Client: My target is Nse1 from Schizosaccharomyces pombe: MEKERQDGLSDKHKFILQYIMCRTAGVDNEQVRELVQEQYGETATVEDVINELNNSLHNFDFKIKRVQDQLDGRLTLHFQNLSGDPVSQMATPYPPVQIELMRKIIEWIMKCDDYQYSLTTLQIQKLSRKEMGLAPSVIESHLHTFERDGWLRQREGIWTFTNHALAELDAYLHNEYESNLYECNACREIVIAGYVCDCGYCLHVYCCKHLAHVNCINCNTPWANATVIGRW

My starting antibody Fv is: VH: QVQLQQSGPRLVRPSQTLSLTCAISGDSVSDDSVAWSWIRQSPSRGLEWLGRTYYRYKWYDDYAVSVKSRITVNPDTSRNQFTLQLNSVTPEDTALYYCARDQGIAAAFLYYFDYWGQGTLVTVSS VL: QSALTQPASVSGSPGQSITISCTGTSSDVGGYNYVSWYQQHPDKAPKVLLYEVSNRPSGVSSRFSGSKSGNTASLTISGLQAEDQADYHCSSWTTSSTYVFGGGTKLTVL

Predicted starting complex, target first:
């Protein structure tokens, strides 16, 4: 075991921290695992290194969050600032109109009907013209910027939050949209891809598969009959 | 470095309430990546998990079925500690009680106890 | 009683390998990979040796390894040393969102 200074972090820990910090949209856990093994040996684990980093970072209101993809369970690591307003922080490089558009898109996603937690490009264009007076070509440009910067993702013109956005917006979504949220009963994280049983028990797609339950443990109704959350 | 320091009475009379405290240093009781558990150990039962409390935008609790009707685990953020309260104790509650940091709510589902308190032997007798 | 079954005792000579079993059900050891192992010396708190069946925390010797097949998890200690004399406990997360422990195994180093 490498001897650590009394002031916190070894040079190897600082290297791992810098690697994660430089990848603001998140970094694949397997890439960090390779670096940890390279720096500390093949028996070292990412979990231990991240826990040690977080013990030091906590005093400065920073944290490395492990985020599990709701569909396939792949882990990414995200450096977070726990202080301040997350939307203002994420949108700092944007002009005021883009900041307001991001706040509106968050609202429109969270208030979607039918459990979809996603919007088509056309829906965003229509809503932004109605509520902000923006032209469709302006919206396309802004959506491209939000996708490039890792805040939104799309598949076939259906837009929703990235894992990075969910991590950064977690407190904001809980504070502003508590009545519109579903939380996974297995891991207590926000659900935008999953299932909700008629009894209210809710799981991510991956958590449902990972727990290998055929029926809801709360009411014993088959998961095959549950309402789908999100478009995936 | 995370450390857990236990305190509380060592002798409790039957039908009374057992109350133990676990003080945390090097982490926060409201750290949303971990949970805070109570575990006890006796010769007849070995180690037995009792329950836990944890923060995810509000406080959640999970309790073992065997004690669910009698147990409360409470956080205290101002003192950075958490407590065990076990009501209506009998001599069968005589055990060595531990608090522990619980990794079982992280997104990666790690489910193990990485830091333990020093243990408090509680005897329930007249 | 304990929810997981471990042998009450096991012994070995220095330098040998020994294996401690932990048998549960499809609702715990068989249903998940959330098995952990703890070493406990007399008058000390338990110390985690393995989590997620086979992962070692920082500072745990590579002489400790773990595996699982069906409803049974195993802790293997290779190159047995005198300081390995202790109690060993297994634990698993359950489908009822609780933890369960084995009854413990006393390892004697001859």
């Amino acid at each position: 075991m490498e001897k650590e200074r009394q002031d916190g972090l070894s040079d190897k820990h600082k290297f791992i921290l810098q690697y994660i910090m430089c990848r603001t949209a998140g970094v694949d856990n397997e890439q960090v695992r390779e670096l940890v093994q390279e720096q500390y040996g093949e028996t070292a684990t990412v979990e231990d290194v991240i826990n040690e980093l977080n013990n030091s970072l906590h005093n400065f209101d920073f944290k490395i969050k492990r985020v599990q993809d709701q569909l396939d369970g792949r882990l990414t690591l995200h450096f977070q600032n726990l202080s301040g307003d997350p939307v203002s922080q994420m949108a700092t490089p944007y002009p005021p109109v883009q900041i307001e558009l991001m706040r509106k898109i968050i609202e429109w996603i969270m208030k979607c009907d039918d459990y979809q937690y996603s919007l088509t490009t056309l829906q965003i264009q229509k809503l932004s013209r109605k509520e902000m007076g923006l032209a469709p070509s302006v919206i396309e440009s802004h959506l491209h910027t939000f996708e490039r910067d890792g805040w939104l993702r799309q598949r076939e013109g259906i837009w929703t939050f990235t894992n990075h956005a969910l991590a950064e917006l977690d407190a904001y979504l809980h504070n502003e949209y508590e009545s519109n949220l579903y939380e996974c009963n297995a891991c207590r994280e926000i659900v935008i891809a999953g299932y909700v049983c008629d009894c209210g028990y809710c799981l991510h797609v991956y958590c449902c598969k990972h727990l290998a339950h055929v029926n809801c443990i709360n009411c014993n109704t088959p998961w095959a009959n549950a309402t789908v959350i999100g478009r995936w | 470095q995370v450390q857990l320091q236990q305190s509380g009475p060592r002798l409790v009379r039957p039908s009374q309430t057992l109350s133990l405290t676990c003080a945390i240093s090097g982490d926060s009781v409201s750290d949303d990546s971990v949970a805070w558990s109570w575990i006890r150990q006796s010769p007849s039962r070995g180690l037995e998990w009792l329950g836990r409390t944890y923060y995810r935008y509000k406080w959640y609790d999970d309790y073992a079925v065997s004690v669910k009707s009698r147990i409360t685990v409470n956080p205290d953020t101002s003192r950075n500690q958490f407590t065990l309260q076990l009501n209506s104790v009998t001599p069968e509650d005589t055990a060595l009680y531990y608090c522990a940091r619980d990794q079982g709510i992280a997104a990666a589902f790690l489910y193990y106890f990485d830091y333990w308190g020093q243990g408090t032997l509680v005897t329930v007798s007249s | 009683q304990s929810a997981l079954t471990q042998p009450a005792s096991v012994s070995g000579s220095p330098g040998q390998s020994i294996t401690i079993s932990c048998t549960g059900t499809s609702s715990d050891v068989g249903g998940y990979n959330y098995v952990s192992w703890y070493q406990q010396h007399p008058d000390k708190a338990p110390k985690v040796l393995l989590y997620e069946v086979s992962n070692r925390p920082s500072g745990v010797s590579s002489r400790f390894s773990g595996s699982k097949s069906g409803n049974t998890a195993s802790l293997t200690i290779s190159g047995l040393q005198a300081e390995d004399q202790a109690d060993y406990h297994c634990s698993s997360w359950t489908t009822s969102s609780t933890y369960v422990f084995g009854g413990g195994t006393k390892l004697t180093v001859l």

Where does it sit?

Consultant: Numbering runs sequentially along each chain; H: and L: mark the binder's heavy and light chains, and target residues have no prefix. CDR-H2 faces a charged patch of Asp170, Glu183, Arg188 and Glu189. CDR-H1 reaches Lys63, CDR-H3 lies against Gln68 and Cys187, and CDR-L1 meets His210 and Leu211. All structures and binding effects here come from computation, not measurement.

Client: H:Arg56 pairs with Glu189 and rests on Arg188, while H:Phe109 contacts Gln68, Cys187 and Cys207. Is complex formation favoured or disfavoured by H:R56H/H:F109L?

Consultant: Disfavoured, in the prediction, so the starting design stays. No reliable pose emerges. Losing either the positive charge or the aromatic surface could be responsible.

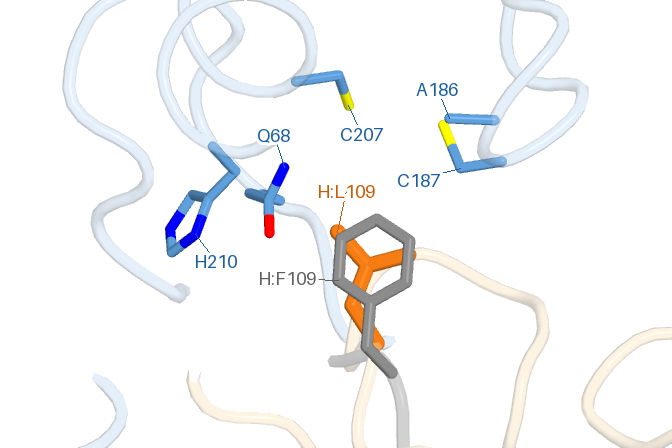
H:F109L is shown near Gln68, Cys187 and Cys207, with the old side chain gray, the new one orange and target residues blue. These views use one predicted model apiece and draw its polar contacts as dashes; only those that persist from model to model count as bonds in the text.

Client: H:Ala106 has no stable contact, H:Ala107 touches Gln68, and L:Tyr34 packs and hydrogen-bonds with His210. Is the H:A106W/H:A107N/L:Y34N variant a stronger binder than the start?

Consultant: No, it is predicted to be weaker and is dropped. Its placement is uncertain, so crowding in CDR-H3 and loss of the ring beside His210 are only possible causes.

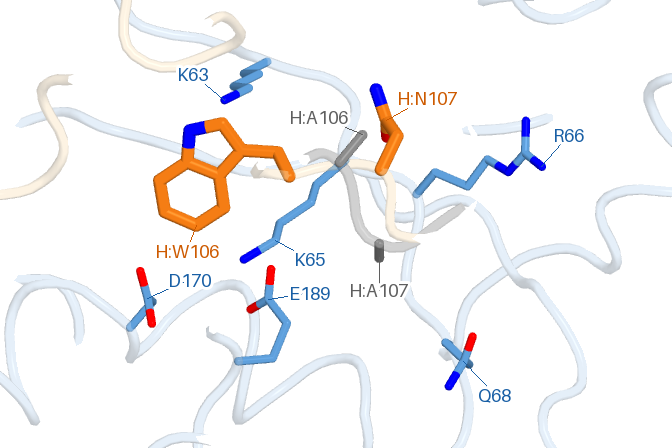
H:A106W/H:A107N is shown near Lys65, Arg66 and Gln68.

Client: L:Tyr34 meets His210, whereas H:Ser30 and L:Trp93 have no lasting contacts. Does H:S30Y/L:Y34F/L:W93Y reduce affinity?

Consultant: No, predicted affinity increases, making this the best design so far. L:Phe34 lies against His210 and Leu211, and L:Tyr32 gains a hydrogen bond to His213. Neither new tyrosine engages the target. The hydroxyl of L:Tyr34 seems dispensable, though no edit is isolated.

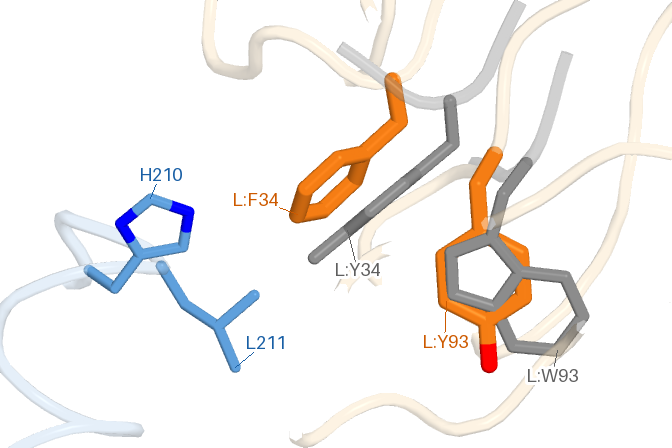
L:Y34F/L:W93Y is shown with His210 and Leu211.

Client: H:Tyr30, L:Asn33 and L:Ser97 all lack steady contacts. Is binding diminished in the H:Y30S/L:N33D/L:S97D variant?

Consultant: Yes, modelled binding is probably diminished, so it is set aside. L:Asp97 forms a salt bridge with Arg188, and L:Asp33 grazes His210 and Leu211. The pose shifts, however, and H:Tyr54 and H:Tyr60 lose their hydrogen bonds to Arg188 and Glu183. The new bridge may not repay that loss.

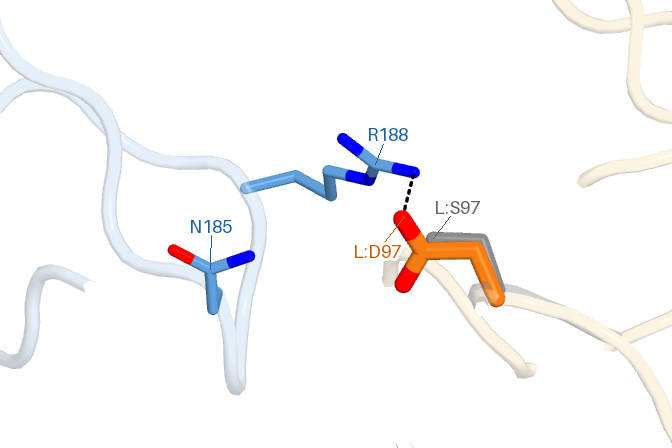
L:S97D is shown beside Asn185 and Arg188, with the old binder laid onto the new pose.

Client: H:Ala108 brushes Gln68 and Leu75, and H:Tyr30 has no partner. True or false: H:Y30S/H:A108Y would boost affinity.

Consultant: False; computed affinity stays about level, and the edits are not kept. H:Tyr108 contacts Arg66 and Leu75 and hydrogen-bonds to the Arg66 backbone. The binder shifts and L:Tyr32 loses its bond to His213, perhaps offsetting the gains.

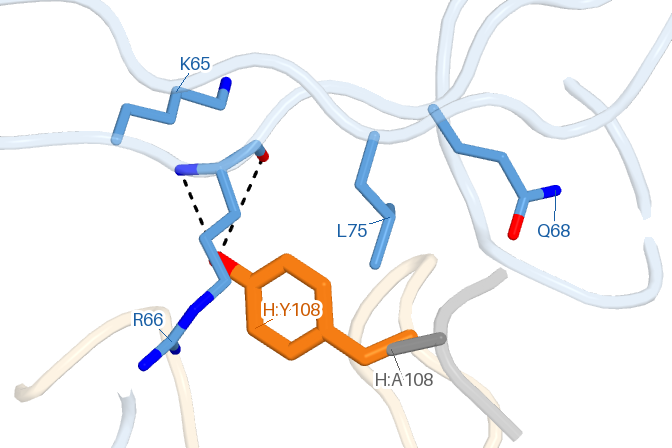
H:A108Y is shown with Arg66, Gln68 and Leu75.

Client: H:Tyr57 rests on His174, while H:Tyr30 and L:Ser97 remain unengaged. Is complex formation favoured or disfavoured by H:Y30S/H:Y57S/L:S97D?

Consultant: It is predicted to be disfavoured, so nothing carries forward. H:Ser57 keeps the His174 contact and hydrogen-bonds to Asp170, while L:Asp97 only skims the target. CDR-H3 loses packing on Gln68 and His210, which may outweigh the contacts gained.

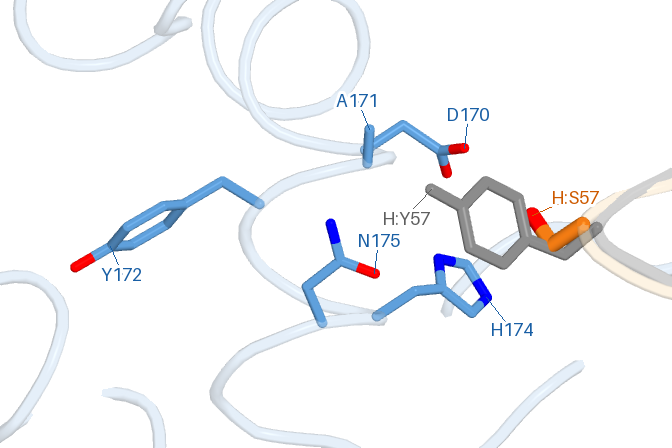
H:Y57S is shown near Asp170 and His174.

Client: H:Tyr54 and H:Tyr60 both lie against Arg188, hydrogen-bonding to Arg188 and Glu183 respectively. H:Gln103 grazes Asn51, and H:Ser33 has no steady contact. Is H:S33Y/H:Y54W/H:Y60D/H:Q103P a stronger binder than the best design so far?

Consultant: No, it is predicted to be far weaker and is discarded. There is no dependable pose to inspect. Replacing both tyrosines may disrupt the Arg188 site, or proline may distort CDR-H3.

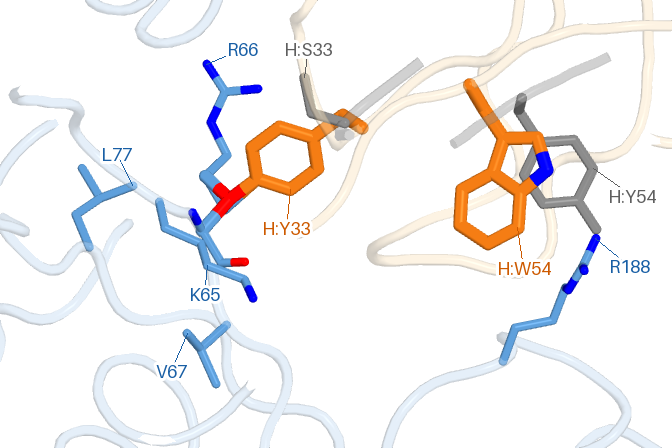
H:S33Y/H:Y54W is shown with Lys65, Arg66 and Arg188.

Client: H:Ser28, H:Tyr30 and H:Val34 make no lasting contacts, and H:Tyr57 touches His174. Does H:S28R/H:Y30S/H:V34Y/H:Y57S reduce affinity?

Consultant: No, computed affinity rises, and all four edits are kept. In a shifted pose, H:Arg28 lies against His58, H:Tyr34 brushes Glu47, and H:Ser57 bonds to Asp170 while still touching His174. Both serine edits also appear in a losing variant, so H:Arg28, H:Tyr34 or the absence of L:Asp97 may make the difference.

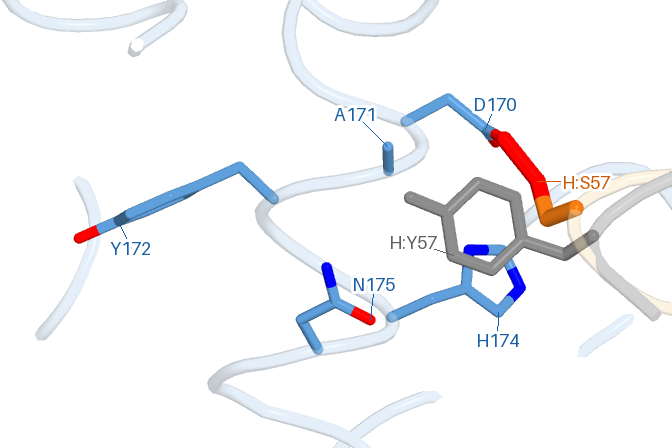
H:Y57S is shown with Asp170, Ala171 and His174.

Client: H:Ser57 now contacts Asp170 and His174. Is binding diminished in the H:S57R variant?

Consultant: No; predicted binding is slightly enhanced, and this becomes the best design so far. H:Arg57 forms salt bridges with Asp170, Glu183 and Glu189, and hydrogen-bonds to His174 and the Arg188 backbone. A long, positive side chain appears to suit this acidic cluster. Repulsion from Lys65 and loss of the bond between H:Tyr60 and Glu183 may limit the gain.

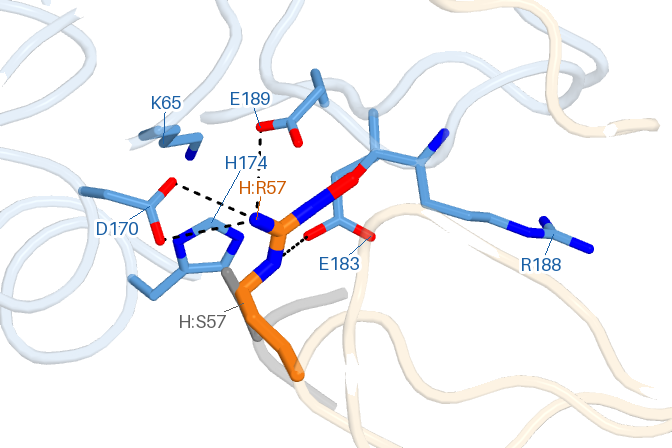
H:S57R is shown among Lys65, Asp170, His174, Glu183 and Glu189.

Client: H:Ser33 has no partner, and H:Ala107 now only just reaches Gln68. True or false: H:S33E/H:A107P would boost affinity.

Consultant: True, modelled affinity goes up slightly, and both edits stay. H:Glu33 forms a salt bridge with Arg66, while H:Pro107 sits against Arg66 and Leu75. Charge pairing, nonpolar packing and a stiffer loop could each contribute.

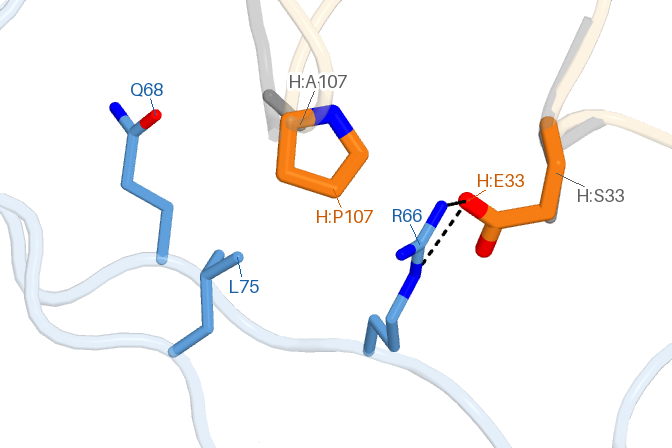
H:S33E/H:A107P is shown with Arg66, Gln68 and Leu75.

Client: H:Arg57 engages Asp170 and His174, and L:Ser58 hydrogen-bonds to the Thr43 backbone. Is complex formation favoured or disfavoured by H:R57P/L:S58K?

Consultant: Disfavoured, as computed, so both are dropped. L:Lys58 preserves the Thr43 bond. H:Pro57 still touches His174 but cannot hydrogen-bond to it or pair with Asp170, a likely source of the decline.

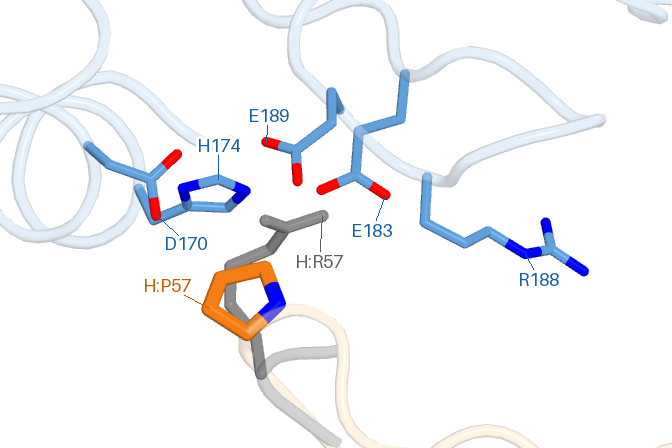
H:R57P is shown near Asp170, His174 and Glu183.

Client: H:Ala106 now rests on Cys187, and H:Pro107 on Arg66 and Leu75. Is H:A106V/H:P107G a stronger binder than the best design so far?

Consultant: No, it is expected to be weaker and is not adopted. H:Val106 merely grazes Cys187, and H:Gly107 skims Gln68 and Leu75. Branched valine may fit poorly, while glycine gives up proline's packing surface and rigidity.

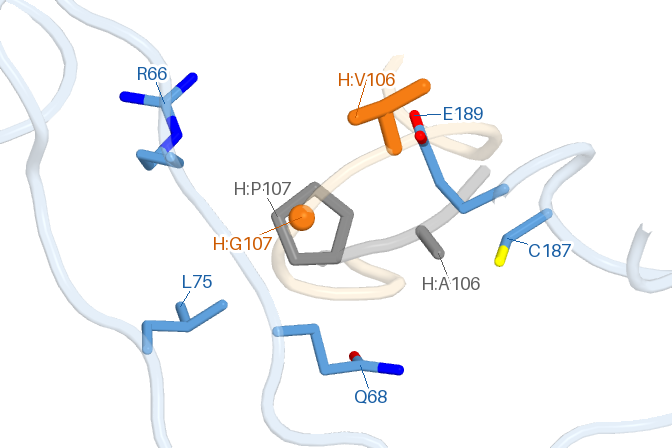
H:A106V/H:P107G is shown with Arg66, Leu75 and Cys187.

Client: H:Asp31 brushes Asn51, while H:Lys58, H:Ala108 and L:Arg56 have no stable contacts. Does H:D31S/H:K58R/H:A108S/L:R56K reduce affinity?

Consultant: No, predicted affinity increases, and all four carry forward. H:Ser31 hydrogen-bonds to Asn51, which H:Asp27 and H:Tyr34 now also contact, and H:Ser108 bonds to Arg66. H:Arg58 and L:Lys56 stay unengaged. The small hydroxyl side chains plausibly help, although their effects cannot be separated from the rest.

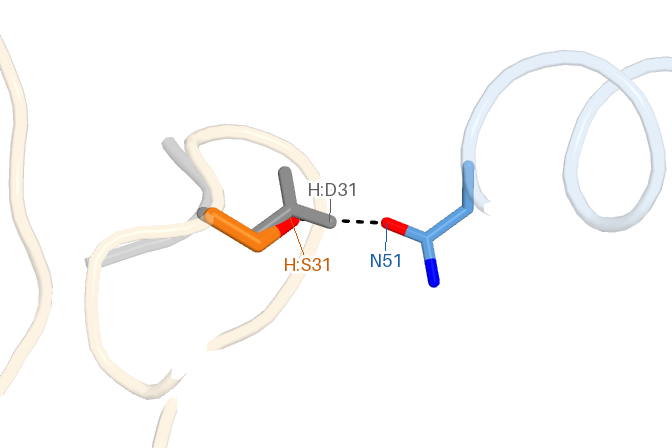
H:D31S is shown beside Asn51.

Client: H:Ser31 hydrogen-bonds to Asn51, and H:Tyr34 leans on it. Is binding diminished in the H:S31T/H:Y34H variant?

Consultant: No, modelled binding is about the same, and the best design so far stands. Both new residues make only glancing contact with Asn51. Elsewhere H:Arg58 takes over Glu183 from H:Arg57, and H:Phe109 reaches Tyr206, which may compensate.

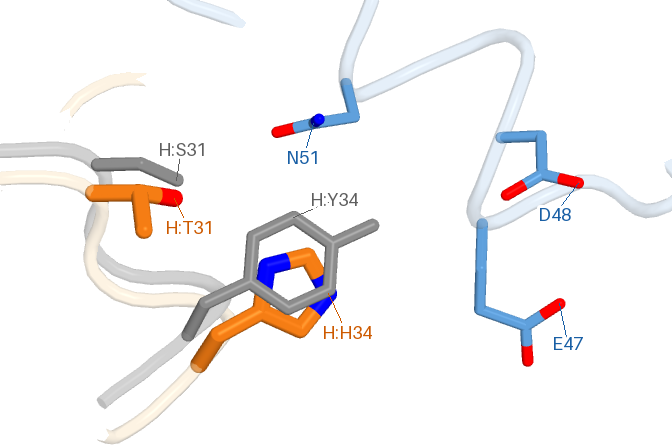
H:S31T/H:Y34H is shown with Glu47, Asp48 and Asn51.

Client: H:Arg57 bridges Asp170, Glu183 and Glu189, and H:Phe109 lies against His210. True or false: H:R57D/H:F109T would boost affinity.

Consultant: False; predicted affinity falls sharply, and the variant is rejected. H:Asp57 still bonds to His174 but puts a negative charge near Glu183. H:Thr109 finds no steady contact, and L:Phe34 also loses His210. Charge reversal and lost aromatic packing may both be costly.

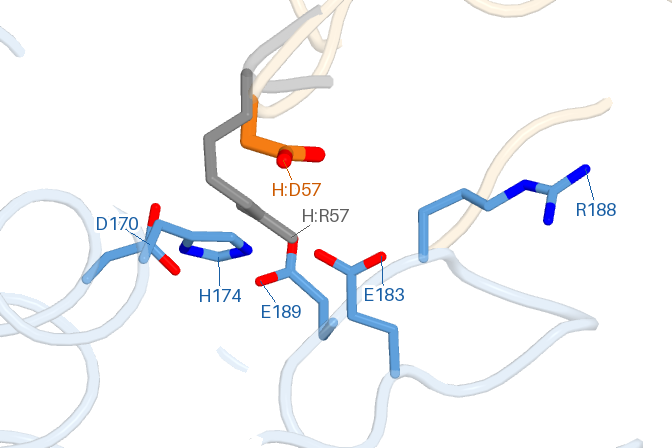
H:R57D is shown among Asp170, His174, Glu183 and Glu189.

Client: Which design is best overall?

Consultant: It is this one: VH: QVQLQQSGPRLVRPSQTLSLTCAISGDRVSSDEYAWSWIRQSPSRGLEWLGRTYYRRRWYDDYAVSVKSRITVNPDTSRNQFTLQLNSVTPEDTALYYCARDQGIAPSFLYYFDYWGQGTLVTVSS VL: QSALTQPASVSGSPGQSITISCTGTSSDVGGYNFVSWYQQHPDKAPKVLLYEVSNKPSGVSSRFSGSKSGNTASLTISGLQAEDQADYHCSSYTTSSTYVFGGGTKLTVL

It carries H:S28R/H:D31S/H:S33E/H:V34Y/H:Y57R/H:K58R/H:A107P/H:A108S and L:Y34F/L:R56K/L:W93Y. It is predicted to bind far better than the start, with a confidently modelled interface.

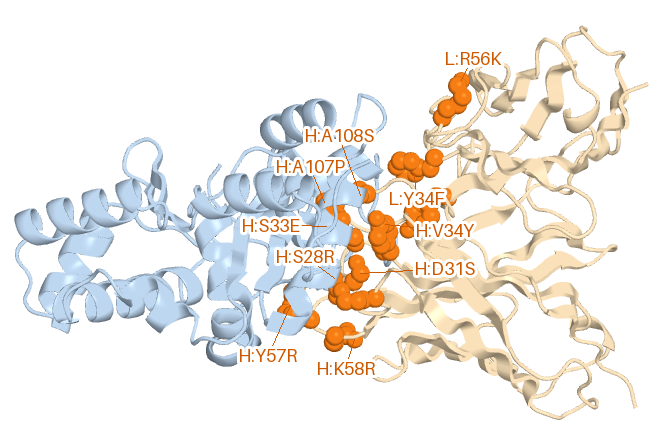
The final complex is shown with the target pale blue, the binder pale orange and side chains that differ from the start as orange spheres.

Client: What does this target want from a binder?

Consultant: The predictions favour matched charges: H:Arg57 in the acidic cluster, H:Asp32 at Lys63 and H:Glu33 at Arg66. They favour aromatic rings too, with H:Tyr54 and H:Tyr60 joining H:Arg56 around Arg188, and H:Phe109, L:Tyr32 and L:Phe34 covering His210 and Leu211. Compact H:Ala106 and H:Pro107 suit Cys187 and Leu75, and H:Arg28 adds packing on His58. Serines at H:31 and H:108 supply hydrogen bonds, though these positions seem more tolerant.

The predictions argue against aspartate or proline at H:57, glycine at H:107, stripping the aromatic rings, and probably aspartate at L:97. Only H:S57R is assessed alone, so the other preferences are inferred from contacts and combined edits.